# Substitutions at the interface of a minibinder with Cellulophaga DsbC

The surface that the binder covered on the disulfide bond corrector protein DsbC, from Cellulophaga, consisted mostly of loops. One stretch presented prolines, an aspartate, a tyrosine and an isoleucine. A neighboring stretch ran from the end of a strand into a loop bearing asparagines, alanine, leucines, cysteine and further prolines.

Target sequence: MNSKIAKIAVFICFVTINIHLNAQENKVVIPLEEPTELDPVSVGAALVSSSKNIKKVIIKARILEGYHIYAYVPPSDPYIKSKVGIDVPNGAKLVDDMETPISNVYPGKSNLLIYKNEIEFKQNIAVNNSIEDNATITCWLYYQCCNANLCLPPIKKEIVLKLNK

Starting sequence of the 72-residue minibinder: MKLEPVPMPHEIWERLVREVAKELGIRLEGHMIPFKDLETGERFALVHLSDEEGNVTAYKYDMDKEELRRLN

Backbone model:
């Protein structure tokens, strides 16, 4: 009576495989630090591969509570709108529009839009075979940070990422 | 010399910029930092304004007298 159970070879597992581990994870991450009153906007970035030729750059900012930066500024207001970008080397180019974060209306001024808390900007880049092995991109965020009572001078923060191996 | 950052409502800052921009007929951007001098009690803001060509002017705003004085 037992032999049937002998098929015990319980079929374990063929999980399969590994199919396609695109061998490399090209994720380079500059971690976000906690923002402070002296530096209220902490900026980080990551590079994530979507395919051999397309990568997604993510620029993340963490903004200290009570502070904000600007998404849109009416021409009559003195604030400085945030600007973001990625400088790419020969063999790479920006593709598709930048995905921008959700903005908020500044309380009491319906035509002034701000970013606060944690936000992300996302940009696809295309990379061709001529790219150098040590090629890098420079991600940057230019912003003016204010709280309810003061506005700081604008700052540009840059993060350099290796495109890949 | 001891300076402490203090509140200044943004509507005062916006009004100052609009008044200067209207007088000059140009658009201005900038920033300001309001202080209190802890030794004298003077309250003032340091104000930097720039035009579309990048020219910067500096001002001191006396918060008690409500007077704006160019520094350069």
């Amino acid at each position: 009576m037992n032999s049937k159970i002998a098929k015990i070879a319980v079929f374990i597992c063929f999980v399969t495989i590994n199919i396609h581990l695109n061998a490399q994870e090209n994720k380079v991450v500059i971690p976000l630090e906690e923002p402070t009153e002296l530096d209220p906007v902490s900026v980080g970035a990551a590079l994530v591969s979507s395919s051999k030729n397309i990568k997604k750059v993510i620029i993340k900012a963490r903004i200290l509570e009570g502070y904000h930066i600007y998404a849109y500024v009416p021409p009559s207001d003195p604030y400085i709108k945030s600007k973001v970008g990625i400088d790419v080397p020969n063999g790479a180019k920006l593709v598709d529009d930048m995905e921008t974060p959700i903005s908020n209306v500044y309380p009491g001024k319906s035509n002034l839009l701000i970013y606060k808390n944690e936000i992300e900007f996302k940009q696809n880049i295309a990379v061709n075979n001529s790219i150098e092995d040590n090629a890098t991109i420079t991600c940057w965020l230019y912003y003016q940070c204010c709280n309810a009572n003061l506005c700081l001078p604008p700052i540009k923060k840059e993060i350099v990422l290796k495109l890949n191996k | 010399m001891k300076l402490e950052p203090v509140p200044m409502p943004h509507e005062i800052w916006e009004r100052l910029v609009r008044e200067v921009a209207k007088e000059l007929g140009i658009r201005l951007e900038g920033h300001m930092i309001p202080f209190k001098d802890l030794e004298t009690g003077e309250r003032f803001a340091l104000v930097h304004l720039s035009d579309e060509e990048g020219n910067v002017t500096a001002y001191k705003y006396d918060m008690d007298k409500e007077e704006l004085r160019r520094l350069n």

All structures and binding effects described here were computed, and none was measured.

In the starting model, helix 1 of the binder lay against target Pro78 and Tyr79. Binder strand 2 formed backbone hydrogen bonds with target Pro78 and Cys151, bridging the two stretches. Each mutant carried one substitution in the running best, which was at first the starting design, and was compared with it.

## Helix 1 and strand 2

The R18M mutant was expected to bind less well than the running best. Binder Arg18, in helix 1, had no steady contact with the target, yet with methionine there the complex could not be modeled reliably. The contacts did not explain the loss, although a charged side chain may have served the helix better than a hydrophobic one.

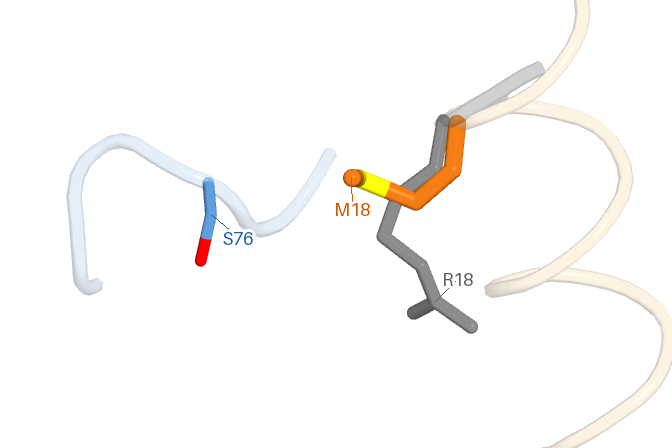
R18M is shown near target Ser76, with the mutant laid onto the earlier design's pose, the old side chain in gray, the new one in orange and the target in blue. Each close-up shows one of several predicted models, with close polar atoms joined by dashes; the discussion ignores those that don't recur across predictions.

E29D seemed unfavorable to predicted binding and was also set aside. Binder Glu29, in strand 2, had rested against target Ile80, whereas the aspartate mutant found no dependable binding position. Since the charge was conserved, one possible cause was that aspartate is poorly suited to a β-strand.

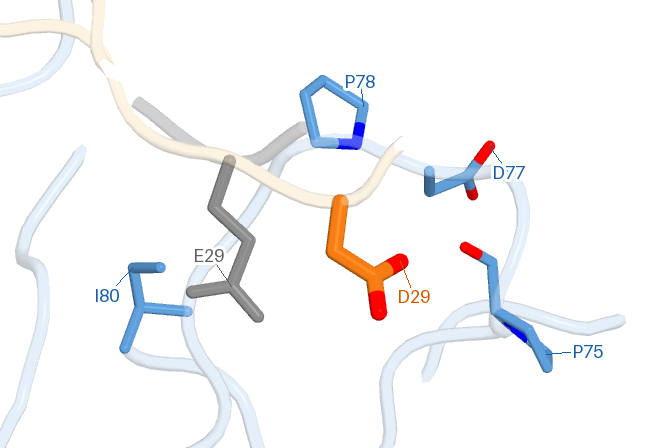
E29D is shown with target Pro75, Asp77, Pro78 and Ile80.

Computed affinity after H31W stood far above that of the running best, and the substitution was carried forward. Binder His31, in strand 2, had lain against target Cys151, Leu152 and Pro153, and tryptophan retained the contacts with Leu152 and Pro153. Elsewhere, binder Met8 gained a backbone hydrogen bond with target Asn149, and binder His10 came against target Cys146. The broad indole ring probably covered the nonpolar leucine and proline better, and may have helped seat the rest of the binder on this loop.

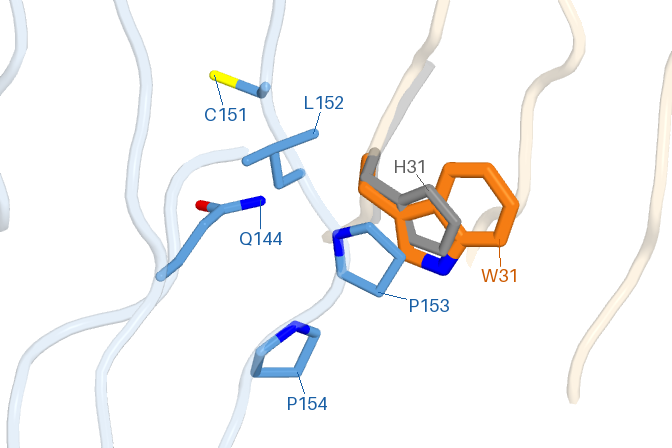
H31W is shown with target Gln144, Cys151, Leu152, Pro153 and Pro154.

## The binder's loops and the start of strand 2

When L28V was modeled, it appeared to impair binding, so leucine was retained. Binder Leu28, in the loop before strand 2, only grazed target Asp77 and Pro78, and valine did the same. The contacts thus offered no explanation, but a shorter, β-branched side chain could have altered the binder's own packing.

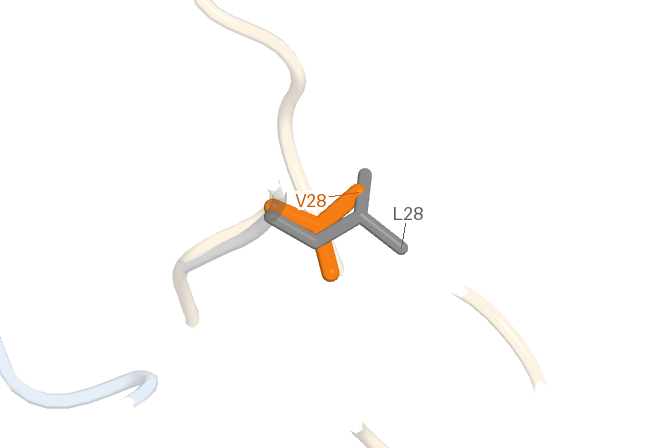
The L28V substitution is shown with no target residue near enough to be drawn.

With E29V in the sequence, predicted affinity was essentially unchanged, and the running best kept glutamate. Binder Glu29 by now lay against both Pro78 and Ile80 of the target, as did valine. Neither charge nor length therefore seemed necessary here. Valine is well suited to strands, which fitted the idea that aspartate had been a poor match for the backbone.

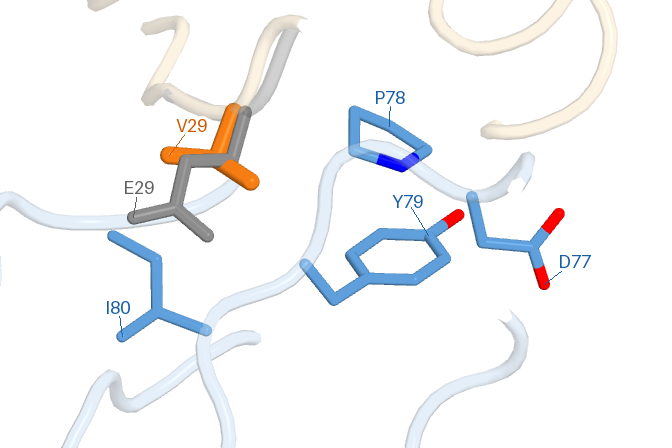
E29V is shown with target Asp77, Pro78, Tyr79 and Ile80.

The P7L mutant was predicted to bind much more loosely and was not kept. Proline and leucine at this binder loop position both contacted target Asn149. However, the adjacent binder Met8 lost its backbone hydrogen bond with that asparagine, and binder His10 lost contact with target Cys146. The rigid proline ring plausibly held the loop in a shape that allowed the backbones to pair.

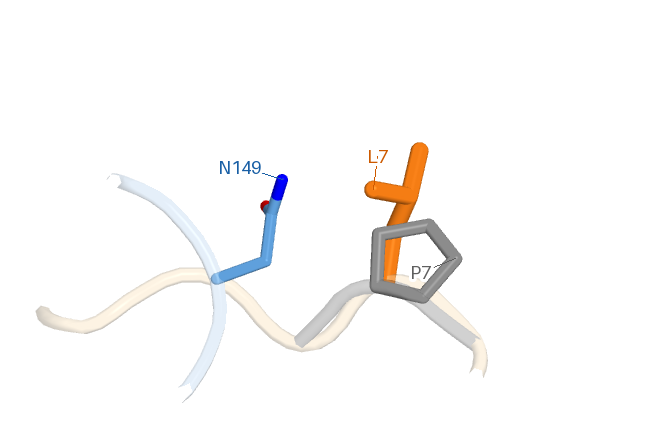
P7L is shown with target Asn149, with the old binder laid onto the new pose.

## The faces opposite target Pro78 and Leu150

With W13F, binding was expected to increase, and this mutant became the running best. Binder Trp13, in helix 1, had sat against target Pro78 and Tyr79, and phenylalanine kept the same partners. Aromatic rings generally pair well with proline and tyrosine. The smaller ring may have fitted this site more comfortably, although the contacts alone did not account for the gain.

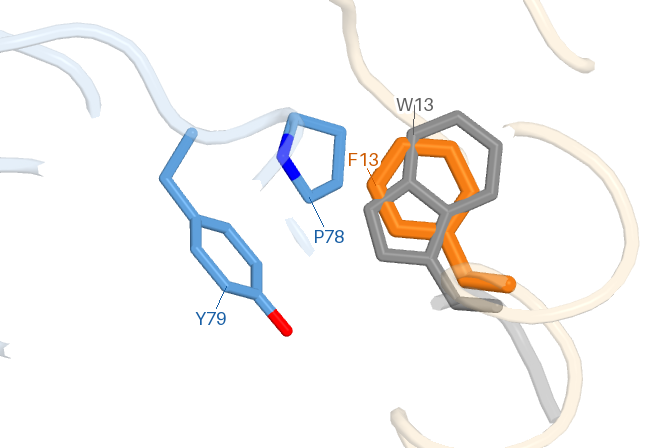
W13F is shown with target Pro78 and Tyr79.

M32F seemed strongly favorable to predicted binding, and it joined H31W and W13F in the running best. Binder Met32, in strand 2, had contacted target Leu150 and formed a backbone hydrogen bond with target Cys151. Phenylalanine preserved these interactions and extended the packing to target Asn149 and Cys151. In addition, binder Arg27 gained a hydrogen bond to the backbone of target Asp77, and binder Trp31 reached target Cys151. A flat, rigid ring probably offered the loop a broader surface than flexible methionine had.

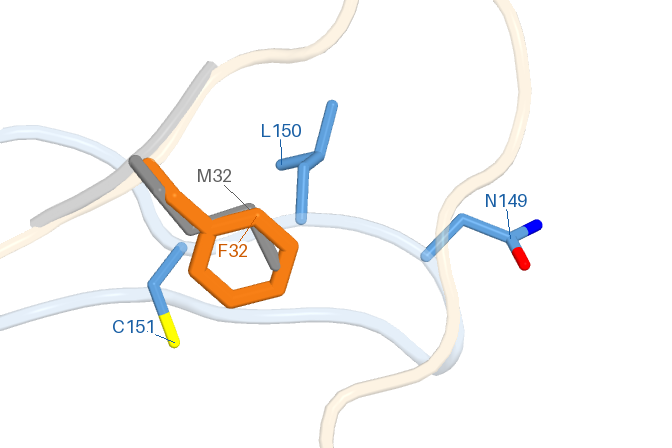
M32F is shown with target Asn149, Leu150 and Cys151.

Modeled affinity after P34W fell far below that of the running best. Binder Pro34, further along strand 2, had rested on target Leu150, whereas tryptophan merely brushed target Asn149. Contacts of binder Trp31 with target Cys151 and of binder Ile33 with target Leu152 also disappeared. The bulky side chain apparently could not take proline's place and disturbed the neighboring part of the strand.

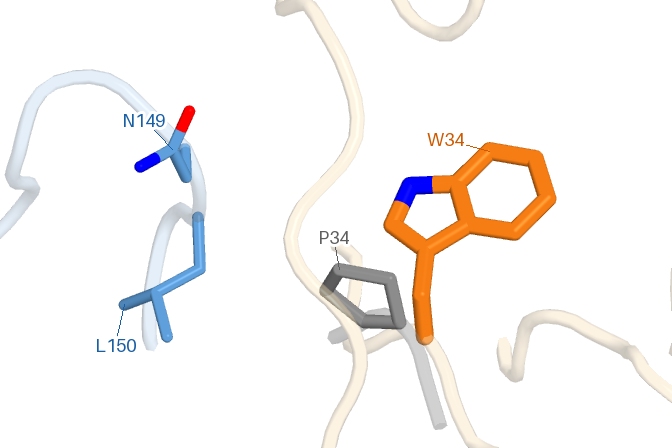
P34W is shown with target Asn149 and Leu150.

In the model, G30T appeared to impair binding severely. Binder Gly30, in strand 2, used its backbone to hydrogen-bond with target Gln144 and with the backbone of target Pro78. Threonine kept those bonds and added packing against Pro78, while binder Glu29 lost its own contact with that proline. The chains probably approached too closely here to admit a branched side chain without strain, so the added contact brought no benefit.

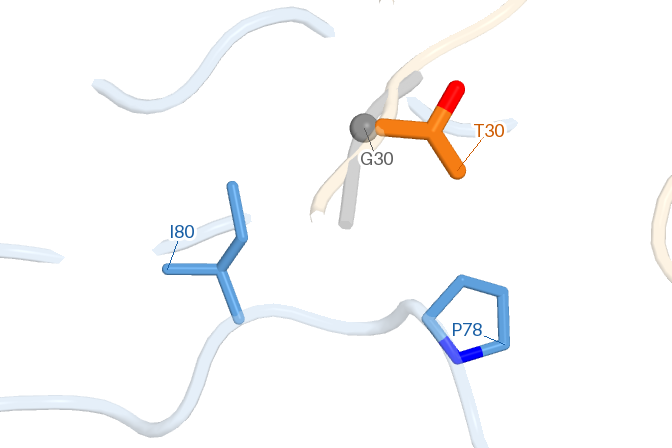
G30T is shown with target Pro78 and Ile80.

## Helix 1 beside target Tyr79

Once E14Q was introduced, computed affinity remained about the same, and the substitution was not adopted. Binder Glu14, in helix 1, lay against target Pro78 and Tyr79, hydrogen-bonded to Tyr79 and formed a salt bridge with target Lys109. It also sat near the like-charged target Asp77. Glutamine kept only the Pro78 contact and the Tyr79 hydrogen bond. Removing the charge may have surrendered an attraction and relieved a repulsion of similar size.

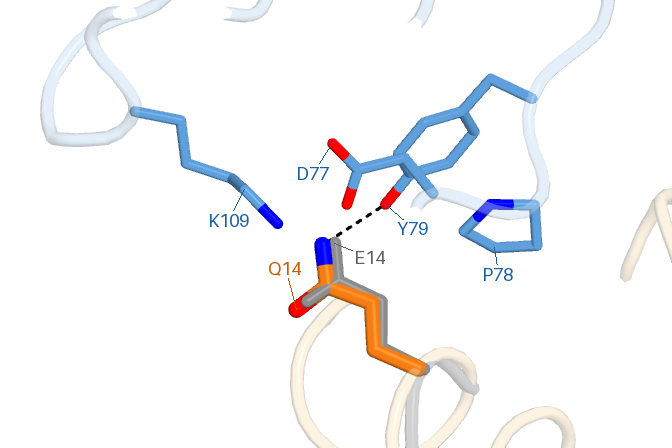
E14Q is shown with target Asp77, Pro78, Tyr79 and Lys109.

The H10V mutant was predicted to bind much as before, so histidine stayed. Binder His10, in helix 1, hydrogen-bonded to target Tyr79 and the backbone of target Asn147, and contacted target Tyr79, Cys146 and Ala148. Valine retained the Ala148 contact and formed a backbone hydrogen bond with that residue. Binder Trp31 and Pro34 lost their contacts with target Cys151 and Leu150, respectively. The histidine's polar bonds seemed to offer little net advantage, perhaps because burying polar groups has a cost of its own.

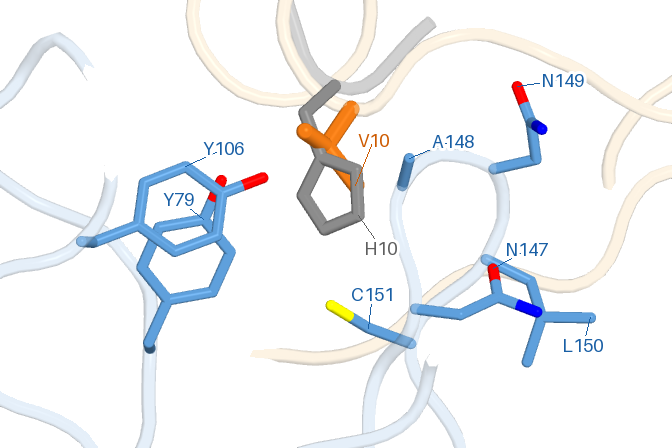
H10V is shown with target Tyr79, Tyr106 and Asn147 through Cys151.

## Strand and helix positions across both target stretches

With F32N, binding was expected to decrease sharply relative to the running best. Binder Phe32 had covered target Asn149, Leu150 and Cys151, and the asparagine mutant yielded no reliable arrangement of the complex. A small polar amide presumably could not replace the ring's packing on this loop.

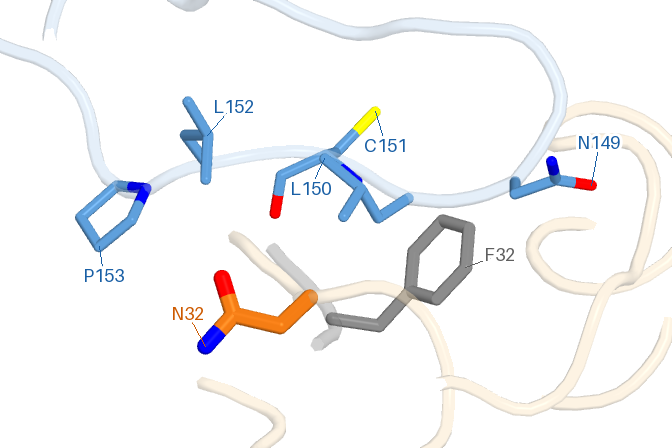
F32N is shown with target Asn149 through Pro153, with the mutant laid onto the earlier design's pose.

E14L seemed inconsequential for predicted binding and was not carried forward. Leucine kept the contacts of binder Glu14 with target Pro78 and Tyr79, but lacked the hydrogen bond to Tyr79, the salt bridge with target Lys109 and the like charge near target Asp77. Binder Arg27 gained contact with target Pro75. Together with E14Q, this suggested that position 14 needed neither a charge nor a hydrogen bond.

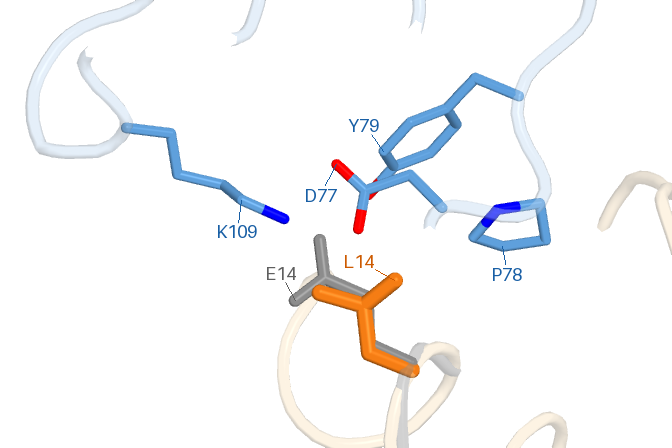
E14L is shown with target Asp77, Pro78, Tyr79 and Lys109.

Predicted affinity after F32Y stood level with that of the running best, which kept phenylalanine. Tyrosine preserved the packing against target Asn149, Leu150 and Cys151 and the backbone bond with Cys151, and added hydrogen bonds to the backbone of Asn149 and Leu150. Binder His10 exchanged its contact with target Cys146 for one with Cys151. The shared ring appeared to be what mattered, with the hydroxyl's new bonds perhaps only repaying those it gave up with water.

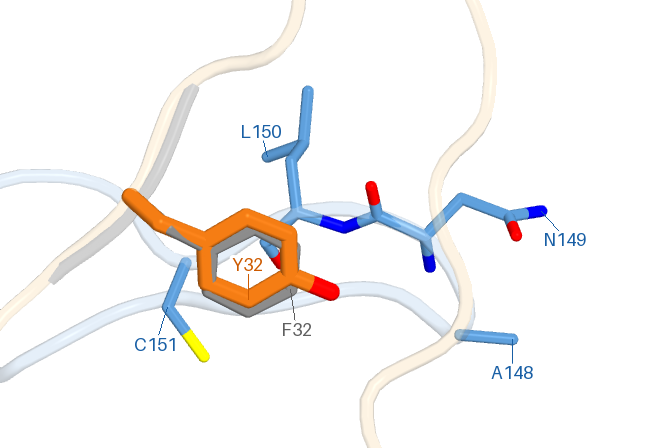
F32Y is shown with target Ala148, Asn149, Leu150 and Cys151.

Modeling of F32V indicated greatly impaired binding. Valine maintained the backbone hydrogen bond with target Cys151 but none of the ring's packing. Binder Met8 also lost its backbone bond with target Asn149, and binder His10 no longer packed against target Tyr79 or Cys146. Being hydrophobic and suited to a strand was apparently insufficient when the side chain was too short to reach across the loop.

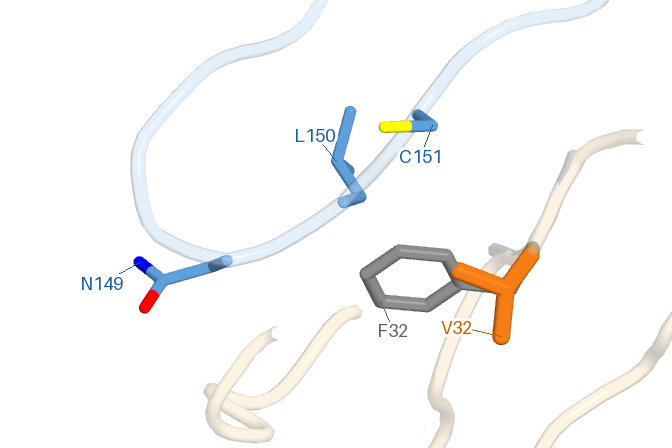
F32V is shown with target Asn149, Leu150 and Cys151.

Once H10W was in the sequence, predicted affinity was much lower. Binder His10 had fitted among target Tyr79, Cys146, Asn147 and Ala148, but the tryptophan mutant could not be placed on the target with confidence. Because valine had been tolerated, excess bulk was a likelier cause than the loss of histidine's hydrogen bonds.

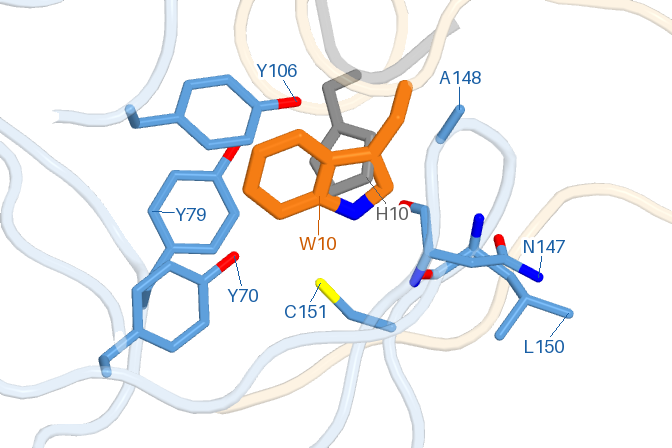
H10W is shown with target Tyr70, Tyr79, Tyr106, Asn147, Ala148, Leu150 and Cys151, with the mutant laid onto the earlier design's pose.

The E29F mutant was computed to bind about as tightly as the running best and was not adopted. Like binder Glu29, phenylalanine lay against target Pro78 and Ile80. Binder Arg27 gained contact with target Pro75 but lost its hydrogen bond to the backbone of target Asp77. Position 29 thus accepted quite different side chains, and additional hydrophobic surface brought no evident reward.

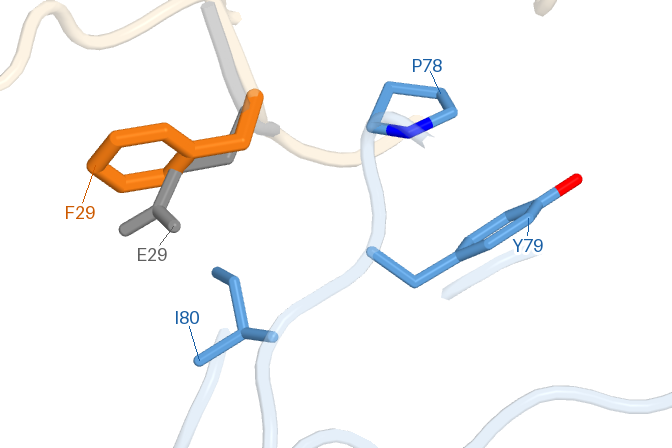
E29F is shown with target Pro78, Tyr79 and Ile80.

For F32D, binding was expected to drop far below that of the running best. Whereas binder Phe32 had spread over target Asn149, Leu150 and Cys151, aspartate gave no trustworthy model of the complex. As with asparagine and valine, loss of the ring was the probable cause, possibly compounded by placing a charge against an uncharged loop.

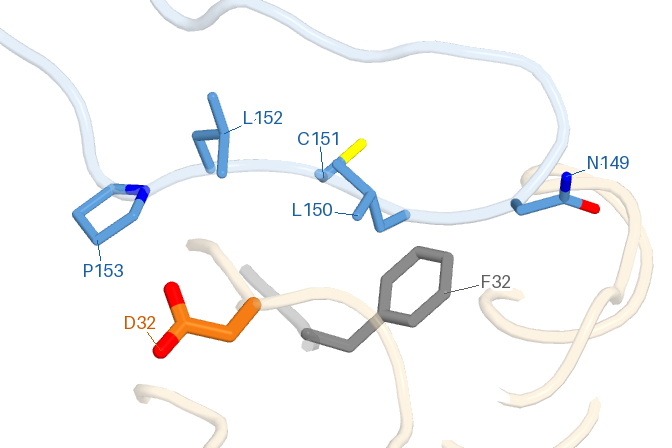
F32D is shown with target Asn149 through Pro153, with the mutant laid onto the earlier design's pose.

## The interface as a whole

The best design overall combined W13F, H31W and M32F. It was predicted to bind far better than the starting design, and its interface was modeled with confidence.

Final sequence: MKLEPVPMPHEIFERLVREVAKELGIRLEGWFIPFKDLETGERFALVHLSDEEGNVTAYKYDMDKEELRRLN

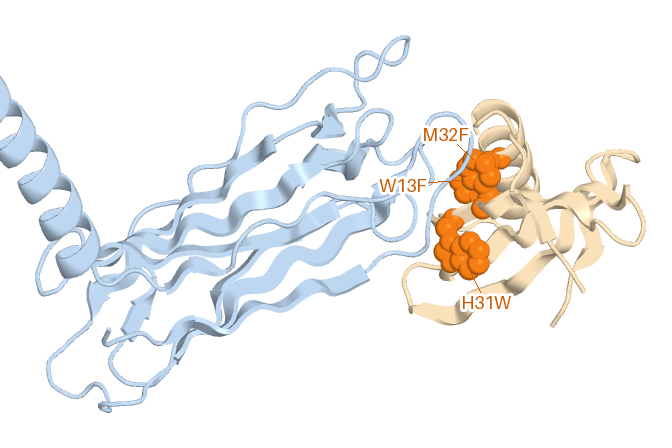
The whole final complex is shown with the target in pale blue, the binder in pale orange and the side chains that differ from the start as orange spheres.

The predictions favored a binder that paired its strand with the target backbone and covered target Asn149 through Pro153 with aromatic rings. The largest gains came from tryptophan at binder position 31 and phenylalanine at position 32, where tyrosine served about equally well. Against target Pro78 and Tyr79, phenylalanine was preferred to tryptophan at binder position 13. The models also favored retaining binder Pro7, Arg18, Leu28, Gly30 and Pro34, although each was compared with only one alternative.

Other binder positions were more permissive. Position 10 accepted histidine or valine, position 14 accepted glutamate, glutamine or leucine, and position 29 accepted glutamate, valine or phenylalanine. The predictions argued against small side chains at position 32, whether nonpolar, polar or charged, and against tryptophan at 10 or 34, threonine at 30 and aspartate at 29.